The target is the macrophage migration inhibitory factor homolog from Pentapetalae: MPCLYISTNINLDGVNIDPIFSQATTAVSTIIGKPEKFVMVILKGSVPISFEGNKEPAAYAEIVSMGGINSEVKRKLINTLGTILQSNLSIPRTRFFLKVFDTTVFRTKSKM

The starting nanobody, numbered sequentially along its chain: QVQLVESGGGLVQPGGSLRLSCAASGSISSIYSIGWYRQAPGEQRESVASMIDGEVITYADSVKGRFTISRDNAKNTVALQMNSLKPEDTAVYYCHALIERRGESRNYWGQGTQVTVSS

Predicted starting complex, target first:
């Protein structure tokens, strides 16, 4: 079950955020390869963020997923989520950070 | 200097079809996303369909299975095929794109094209 958690310093009052939810849900589903019904998206605005010594528009996101993660998936996620945030919130792609966590649990045998 | 130009709107009866087209012109380095929004009187503008980074296609739930976004054969052109039109689809349809110019990305909107579904 993928979960996308987005924090931004943009004030979301009066902003139509529905496109962000729909676009991000589809992007995570398509790129990670999990059904949309299992994707959670959390969006929090008005979070104080400092980067490069200033408080210009920025975002930080985390994705937690059990499986479906590799280096190509990570690159597609940051590019596509960056596009979604820039198109909807005008956050520059260079001020968007993404951390990806793969929570797949593996069990090893002693003879391995 | 970048322009988005919509075409293809009009009046159609319920159950009919229309094809909208949007062409991006001007000094363009890259198009990161392009798609369609619509706004009916008294309502918020809503996303209808988007093509993001050329790989991710999204649709509003209300249009899934009836509308198809596609890249036209002409470069920098996107189309919206609208089938099985309903009165609820009546709105001004806007082309939107995130476009890079001179190393900077900005949002661009077209002027809008009216789609009216009525007997």
């Amino acid at each position: 079950m993928p979960c996308l958690y987005i924090s931004t310093n943009i004030n979301l009052d009066g902003v139509n955020i529905d496109p962000i939810f729909s676009q991000a849900t589809t992007a995570v589903s398509t790129i990670i390869g999990k059904p949309e019904k299992f994707v959670m998206v959390i969006l929090k605005g008005s979070v104080p963020i400092s980067f490069e010594g200033n408080k210009e528009p920025a975002a930080y996101a985390e994705i937690v997923s059990m499986g479906g993660i590799n280096s190509e998936v990570k690159r597609k996620l940051i590019n596509t989520l960056g596009t979604i945030l820039q198109s909807n919130l005008s956050i520059p792609r260079t001020r968007f950070f993404l951390k990806v966590f793969d929570t797949t649990v593996f069990r090893t045998k002693s003879k391995m | 200097q970048v322009q988005l130009v919509e075409s293809g709107g009009g009046l159609v009866q319920p159950g009919g079809s229309l094809r909208l087209s949007c062409a991006a012109s001007g000094s363009i380095s890259s198009i990161y996303s392009i798609g369609w929004y619509r706004q009916a009187p008294g309502e918020q503008r809503e996303s209808v369909a988007s093509m993001i980074d050329g790989e991710v296609i999204t649709y509003a739930d209300s249009v899934k299975g009836r509308f198809t976004i596609s890249r036209d054969n002409a470069k920098n052109t996107v189309a919206l095929q609208m089938n099985s039109l309903k009165p609820e689809d009546t709105a001004v349809y806007y082309c939107h794109a995130l476009i890079e110019r001179r190393g900077e990305s900005r949002n661009y909107w077209g002027q809008g094209t009216q789609v009216t579904v009525s007997s």

All structures and effects on binding described here were computed by a prediction model, not measured.

## Round 1

The nanobody took four changes: serine 33 to valine in CDR1, and aspartate 53 to glutamate, isoleucine 57 to threonine and threonine 58 to isoleucine in CDR2. Predicted affinity fell, so the starting design remained the template. Asp53 had hydrogen-bonded to the target's Thr80 and Thr83, whereas the longer glutamate found no steady partner, and the binder's Glu55 lost its salt bridge to target Lys76. Those losses may have outweighed Val33's new packing against Thr83. Positions 57 and 58 kept their contacts.

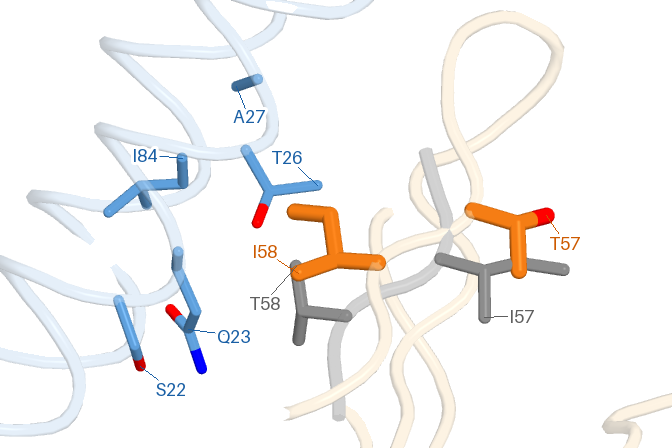
Threonine 58 to isoleucine and isoleucine 57 to threonine near Gln23 and Thr26, with old side chains gray, new ones orange and target residues blue. Throughout, dashed lines are the polar contacts of just the one model drawn; the text counts only contacts that most of the models share.

## Round 2

Serine 50 to glycine and aspartate 53 to leucine in CDR2 came with leucine 98 to asparagine and asparagine 107 to glutamine in CDR3. The variant was far less likely to bind, by the model, which could not place it confidently. Leucine could not reproduce Asp53's hydrogen bonds, and polar asparagine probably suited Leu98's packing site on target Thr83, Gln86 and Ser87 poorly.

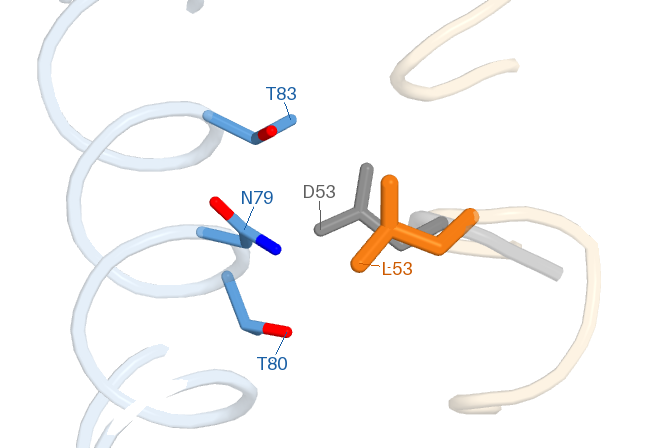
Aspartate 53 to leucine, laid onto the template's pose beside target Asn79, Thr80 and Thr83.

## Round 3

Aspartate 53 to asparagine, isoleucine 57 to asparagine and, in CDR3, serine 105 to tryptophan were predicted to impair binding severely. The nanobody docked differently. Ser105's backbone had hydrogen-bonded to target Gln86, but Trp105 lay against target Ile10, Glu56 and Pro57, and neither asparagine gained a firm hold. The indole's many contacts thus belonged to a poorer arrangement overall.

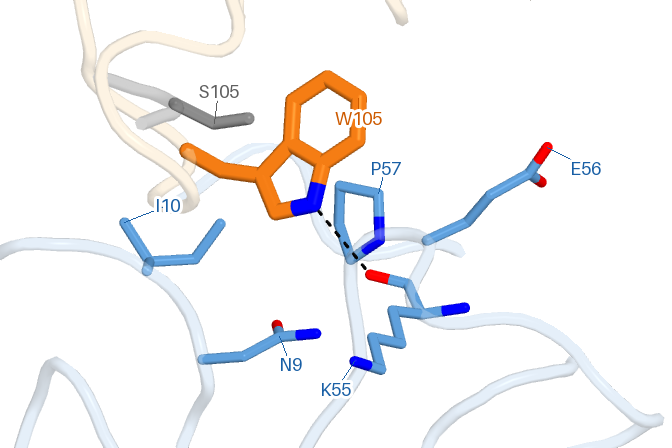
Serine 105 to tryptophan near target Ile10, Glu56 and Pro57, with the old binder laid onto the new pose.

## Round 4

With serine 33 to glycine and serine 50 to alanine, predicted affinity dropped sharply. No reliable pose emerged. Ser33 had only grazed target Thr83 and Ser87, and Ser50 only Gln23, so contacts hardly explain this. One or both serines may help shape the binding loops.

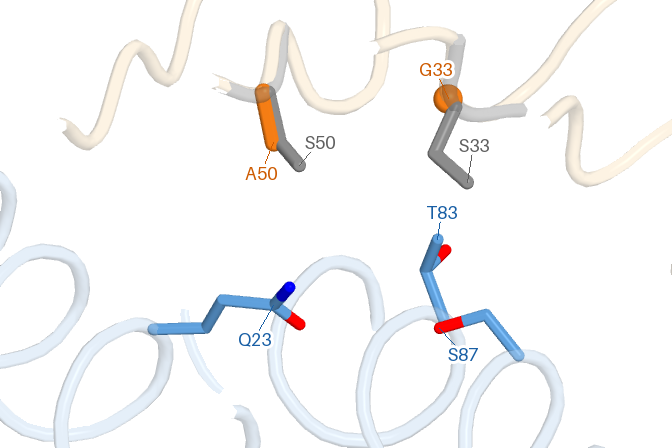
Serine 33 to glycine and serine 50 to alanine, laid onto the template's pose near target Gln23, Thr83 and Ser87.

## Round 5

Tyrosine 32 to histidine in CDR1 and threonine 58 to tryptophan were predicted to improve binding, and the variant became the template. His32 lay against target Arg93, as the tyrosine had. Thr58 had rested on Gln23 and Thr26; Trp58 packed on Ser22 and Gln23 and hydrogen-bonded to Ser22. An indole can both cover a helix surface and donate a hydrogen bond, which may have offset the loss of framework contacts with target Asn16 and Pro19.

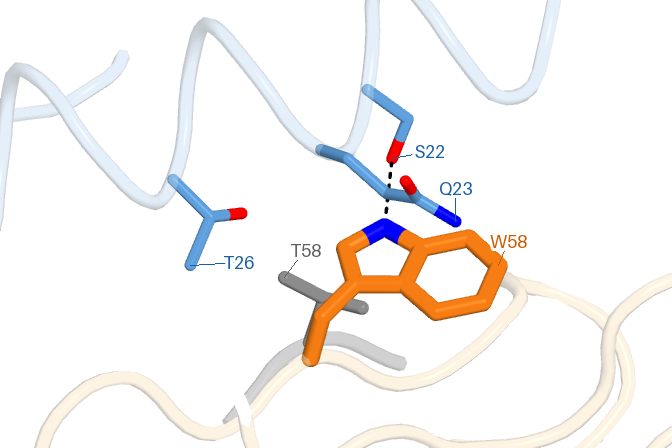
Threonine 58 to tryptophan beside target Ser22, Gln23 and Thr26.

## Round 6

Isoleucine 52 to tryptophan in CDR2 was combined with glutamate 104 to arginine and asparagine 107 to glutamine in CDR3. Predicted affinity rose, and all three were carried forward. Ile52 had packed on target Thr83 and Ile84, while Trp52 spanned two helices, touching Gln23 and Ala27 on one and Thr80 and Ile84 on the other. Burying that partly nonpolar surface plausibly compensated for lost hydrogen bonds from the binder's Ser33 and Asp53. Gln107 kept the bond to Gln86's backbone and also packed on Ser87; position 104 had no steady contact before or after.

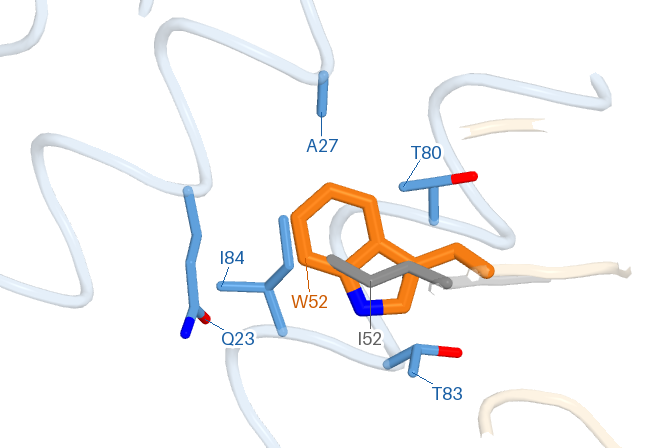
Isoleucine 52 to tryptophan among target Gln23, Ala27, Thr80 and Ile84.

## Round 7

Histidine 32 to threonine, serine 33 to asparagine and serine 105 to histidine were predicted to be very harmful. Asn33 packed on target Thr83, but Thr32 scarcely reached Arg93, where the ring had lain. His105 engaged Arg93 but gave up the backbone bond to Gln86, and the binder's Trp52 slipped off Ala27. The new contacts apparently did not replace the old.

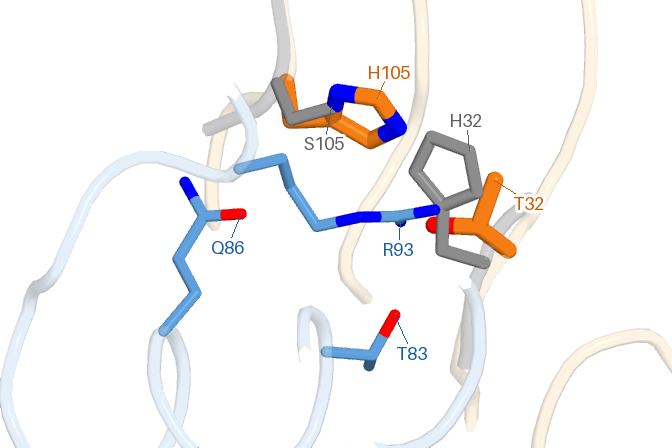
Serine 105 to histidine and histidine 32 to threonine near target Gln86 and Arg93.

## Round 8

Glutamate 55 to aspartate, isoleucine 57 to leucine and tryptophan 58 to arginine, all in CDR2, joined serine 105 to leucine. By the model, binding became much less likely. Without a trustworthy pose, I can only infer that the shorter aspartate reached target Lys76 less easily, or that flexible, charged arginine was a poor substitute for the indole on Ser22, Gln23 and Thr26.

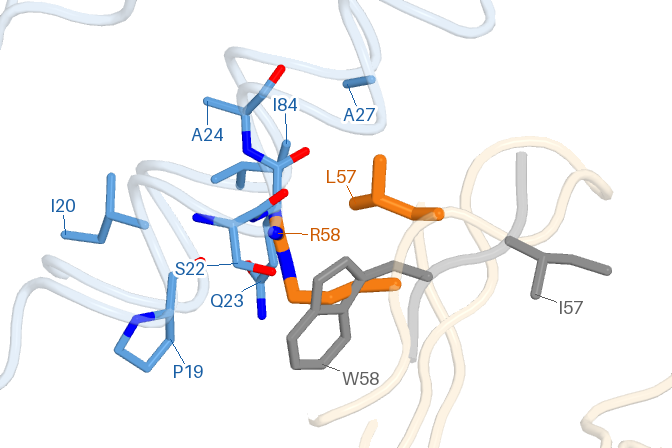
Tryptophan 58 to arginine and isoleucine 57 to leucine, laid onto the template's pose near target Ser22 and Gln23.

## Round 9

Predicted affinity fell steeply with aspartate 53 to asparagine and tryptophan 58 to asparagine. The model settled on no pose. Asp53 by then only brushed target Asn79 and Thr80, so losing Trp58's broad contact seemed the likelier cause, although neither change was tested alone.

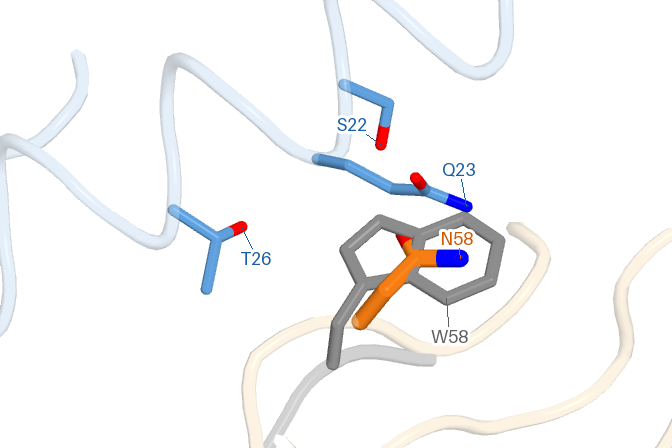
Tryptophan 58 to asparagine, laid onto the template's pose by target Ser22, Gln23 and Thr26.

## Round 10

Serine 30 to asparagine in CDR1, aspartate 53 to methionine and leucine 98 to isoleucine were together predicted to be harmless but no help, and the template stayed. Met53 packed on target Lys76 and Asn79, Ile98 added Ser87 to leucine's contacts with Thr83 and Gln86, and Ser105 gained packing on Arg93. Position 30 stayed clear of the target. The extra contacts brought no evident gain.

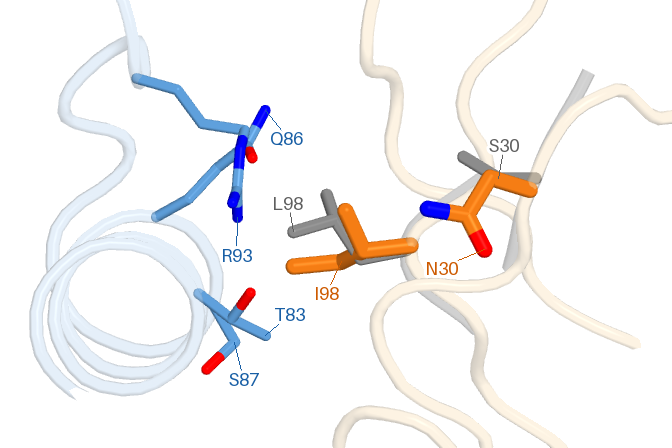
Leucine 98 to isoleucine and serine 30 to asparagine, with target Thr83, Gln86, Ser87 and Arg93.

## Round 11

Aspartate 53 to tyrosine and valine 56 to leucine in CDR2, with leucine 98 to phenylalanine and serine 105 to glycine, were predicted to impair binding greatly. Tyr53 hydrogen-bonded to target Asn79, Thr83 and Arg93, and Leu56 added Ala27 to valine's contacts. However, Phe98 left Thr83, Trp52 left Ala27, and both Gly105 and Gln107 lacked the earlier bonds to Gln86. The bulkier residues may have unseated their neighbors, or glycine may have loosened CDR3.

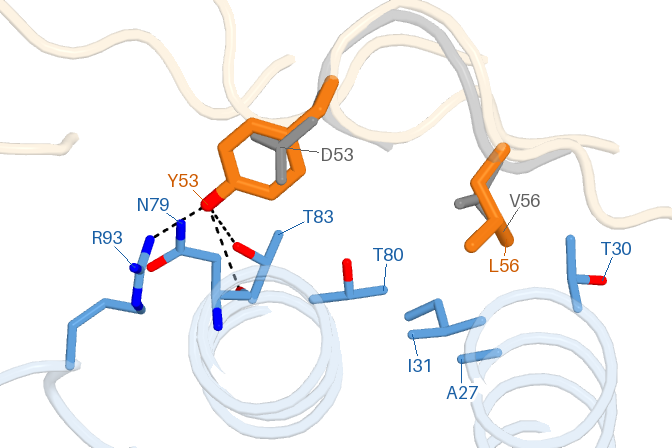
Valine 56 to leucine and aspartate 53 to tyrosine near target Ala27, Thr30, Asn79 and Thr83.

## Round 12

Histidine 32 to tyrosine, serine 33 to alanine and serine 105 to threonine lowered predicted affinity. The contacts gave little clue why: Tyr32 still lay on target Arg93, Ala33 still grazed Thr83, and Thr105 kept the backbone bond to Gln86 while adding packing on Arg93.

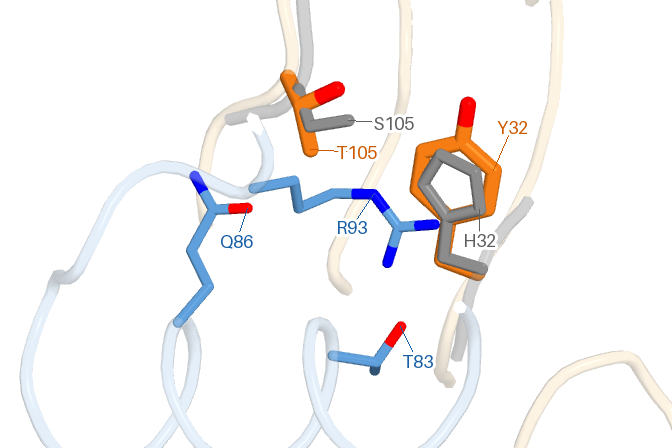
Serine 105 to threonine and histidine 32 to tyrosine beside target Gln86 and Arg93.

## Round 13

Aspartate 53 to arginine and serine 105 to tyrosine left the nanobody far less likely to bind, by the model. Its placement was uncertain. Arginine would have brought positive charge near target Lys76, and tyrosine may have been too large beside Gln86.

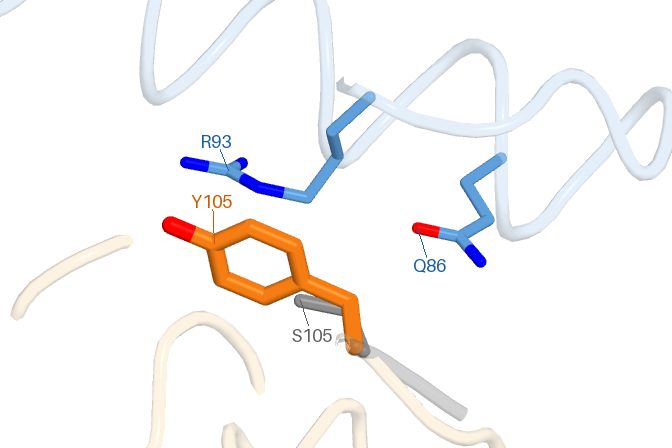
Serine 105 to tyrosine, laid onto the template's pose near target Gln86 and Arg93.

## Round 14

Serine 30 to asparagine, aspartate 53 to methionine and leucine 98 to isoleucine returned, now with valine 56 to isoleucine. The set was predicted to be helpful and became the template. Since round 10 differed only at position 56, isoleucine made the difference in this background. It touched target Thr30 and Ile31 just as valine had, so its extra carbon presumably filled that site better. Met53 and Ile98 packed as in round 10, while Ser105 packed on Arg93 and gained another hydrogen bond to Gln86.

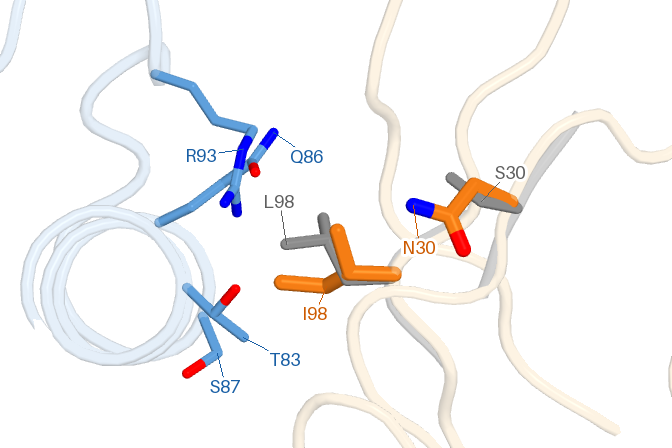
Leucine 98 to isoleucine and serine 30 to asparagine, shown with target Thr83, Gln86, Ser87 and Arg93.

## Round 15

After histidine 32 to leucine, isoleucine 56 to phenylalanine and isoleucine 98 to leucine, predicted affinity fell a long way. Leu32 could not keep histidine's hydrogen bond to target Asn79, and Leu98 lost Ser87. Phe56 abandoned Thr30 and Ile31 for Gln23, Thr26 and Ala27, while Trp52 shifted off Ala27 and Thr80, suggesting that the two rings competed for space.

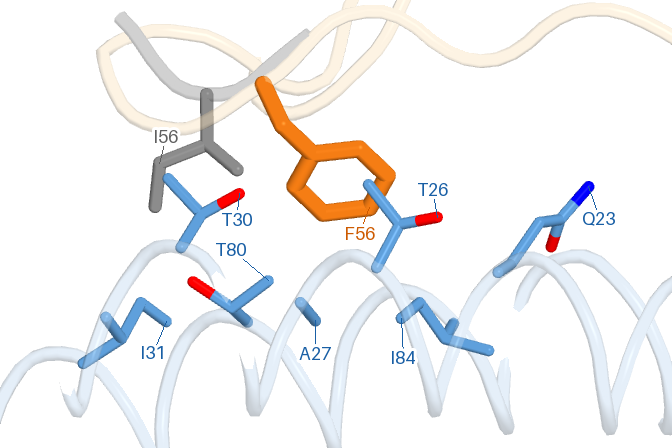
Isoleucine 56 to phenylalanine near target Gln23, Thr26, Ala27, Thr30 and Ile31.

## Round 16

Tryptophan 52 to isoleucine, methionine 53 to aspartate, isoleucine 98 to leucine and glutamine 107 to asparagine, all reversions, were predicted to be strongly harmful. Asp53 regained its hydrogen bonds to target Thr80 and Thr83, and Asn107 still held Gln86's backbone. Yet Ile52 missed Ala27 and Thr80, Leu98 missed Ser87, and Ser105 came off Arg93. The restored bonds apparently did not make up for the lost packing.

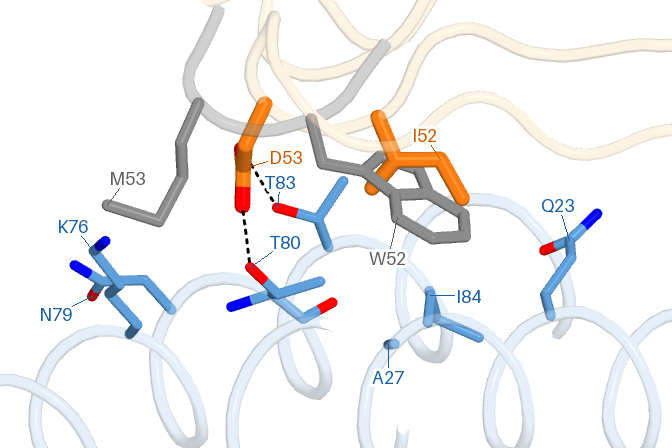
Tryptophan 52 to isoleucine and methionine 53 to aspartate near target Ala27, Lys76, Thr80 and Thr83.

## What the target wants

The best design came from round 14, with a confidently modelled interface and predicted binding far better than at the start: QVQLVESGGGLVQPGGSLRLSCAASGSISNIHSIGWYRQAPGEQRESVASMWMGEIIWYADSVKGRFTISRDNAKNTVALQMNSLKPEDTAVYYCHAIIERRGRSRQYWGQGTQVTVSS

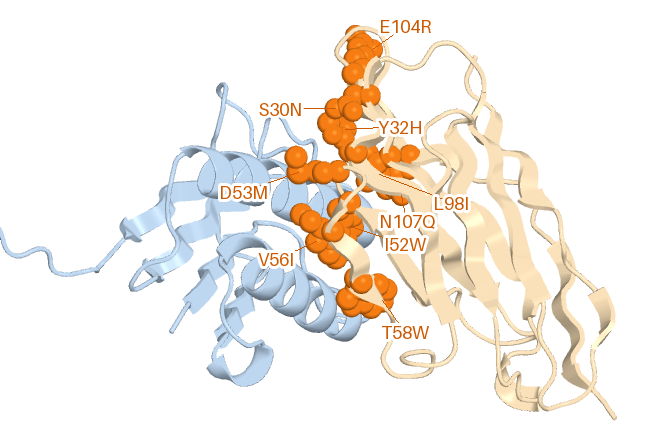
The final complex, with the target pale blue, the binder pale orange and side chains that differ from the start as orange spheres.

The predictions favored a CDR2 that covered two target helices: tryptophan at 52 bridging Ala27 and Ile84, tryptophan at 58 over Ser22, Gln23 and Thr26, and isoleucine at 56 against Thr30 and Ile31. Isoleucine 56 was the only change whose benefit was isolated. Methionine at 53 and isoleucine at 98 were compatible packing partners for Lys76 and Asn79, and for Thr83, Gln86 and Ser87, respectively.

Around this packing, the favored design kept polar anchors: the binder's Glu55 on Lys76, His32 on Asn79 and Arg93, framework Ser47 on Gln23, and Ser105 and Gln107 on Gln86. The predictions argued against aromatic bulk at 56 or 98, replacing Trp58 with a polar or charged residue, and altering serines 33, 50 or 105, though each of these was tried only alongside other changes.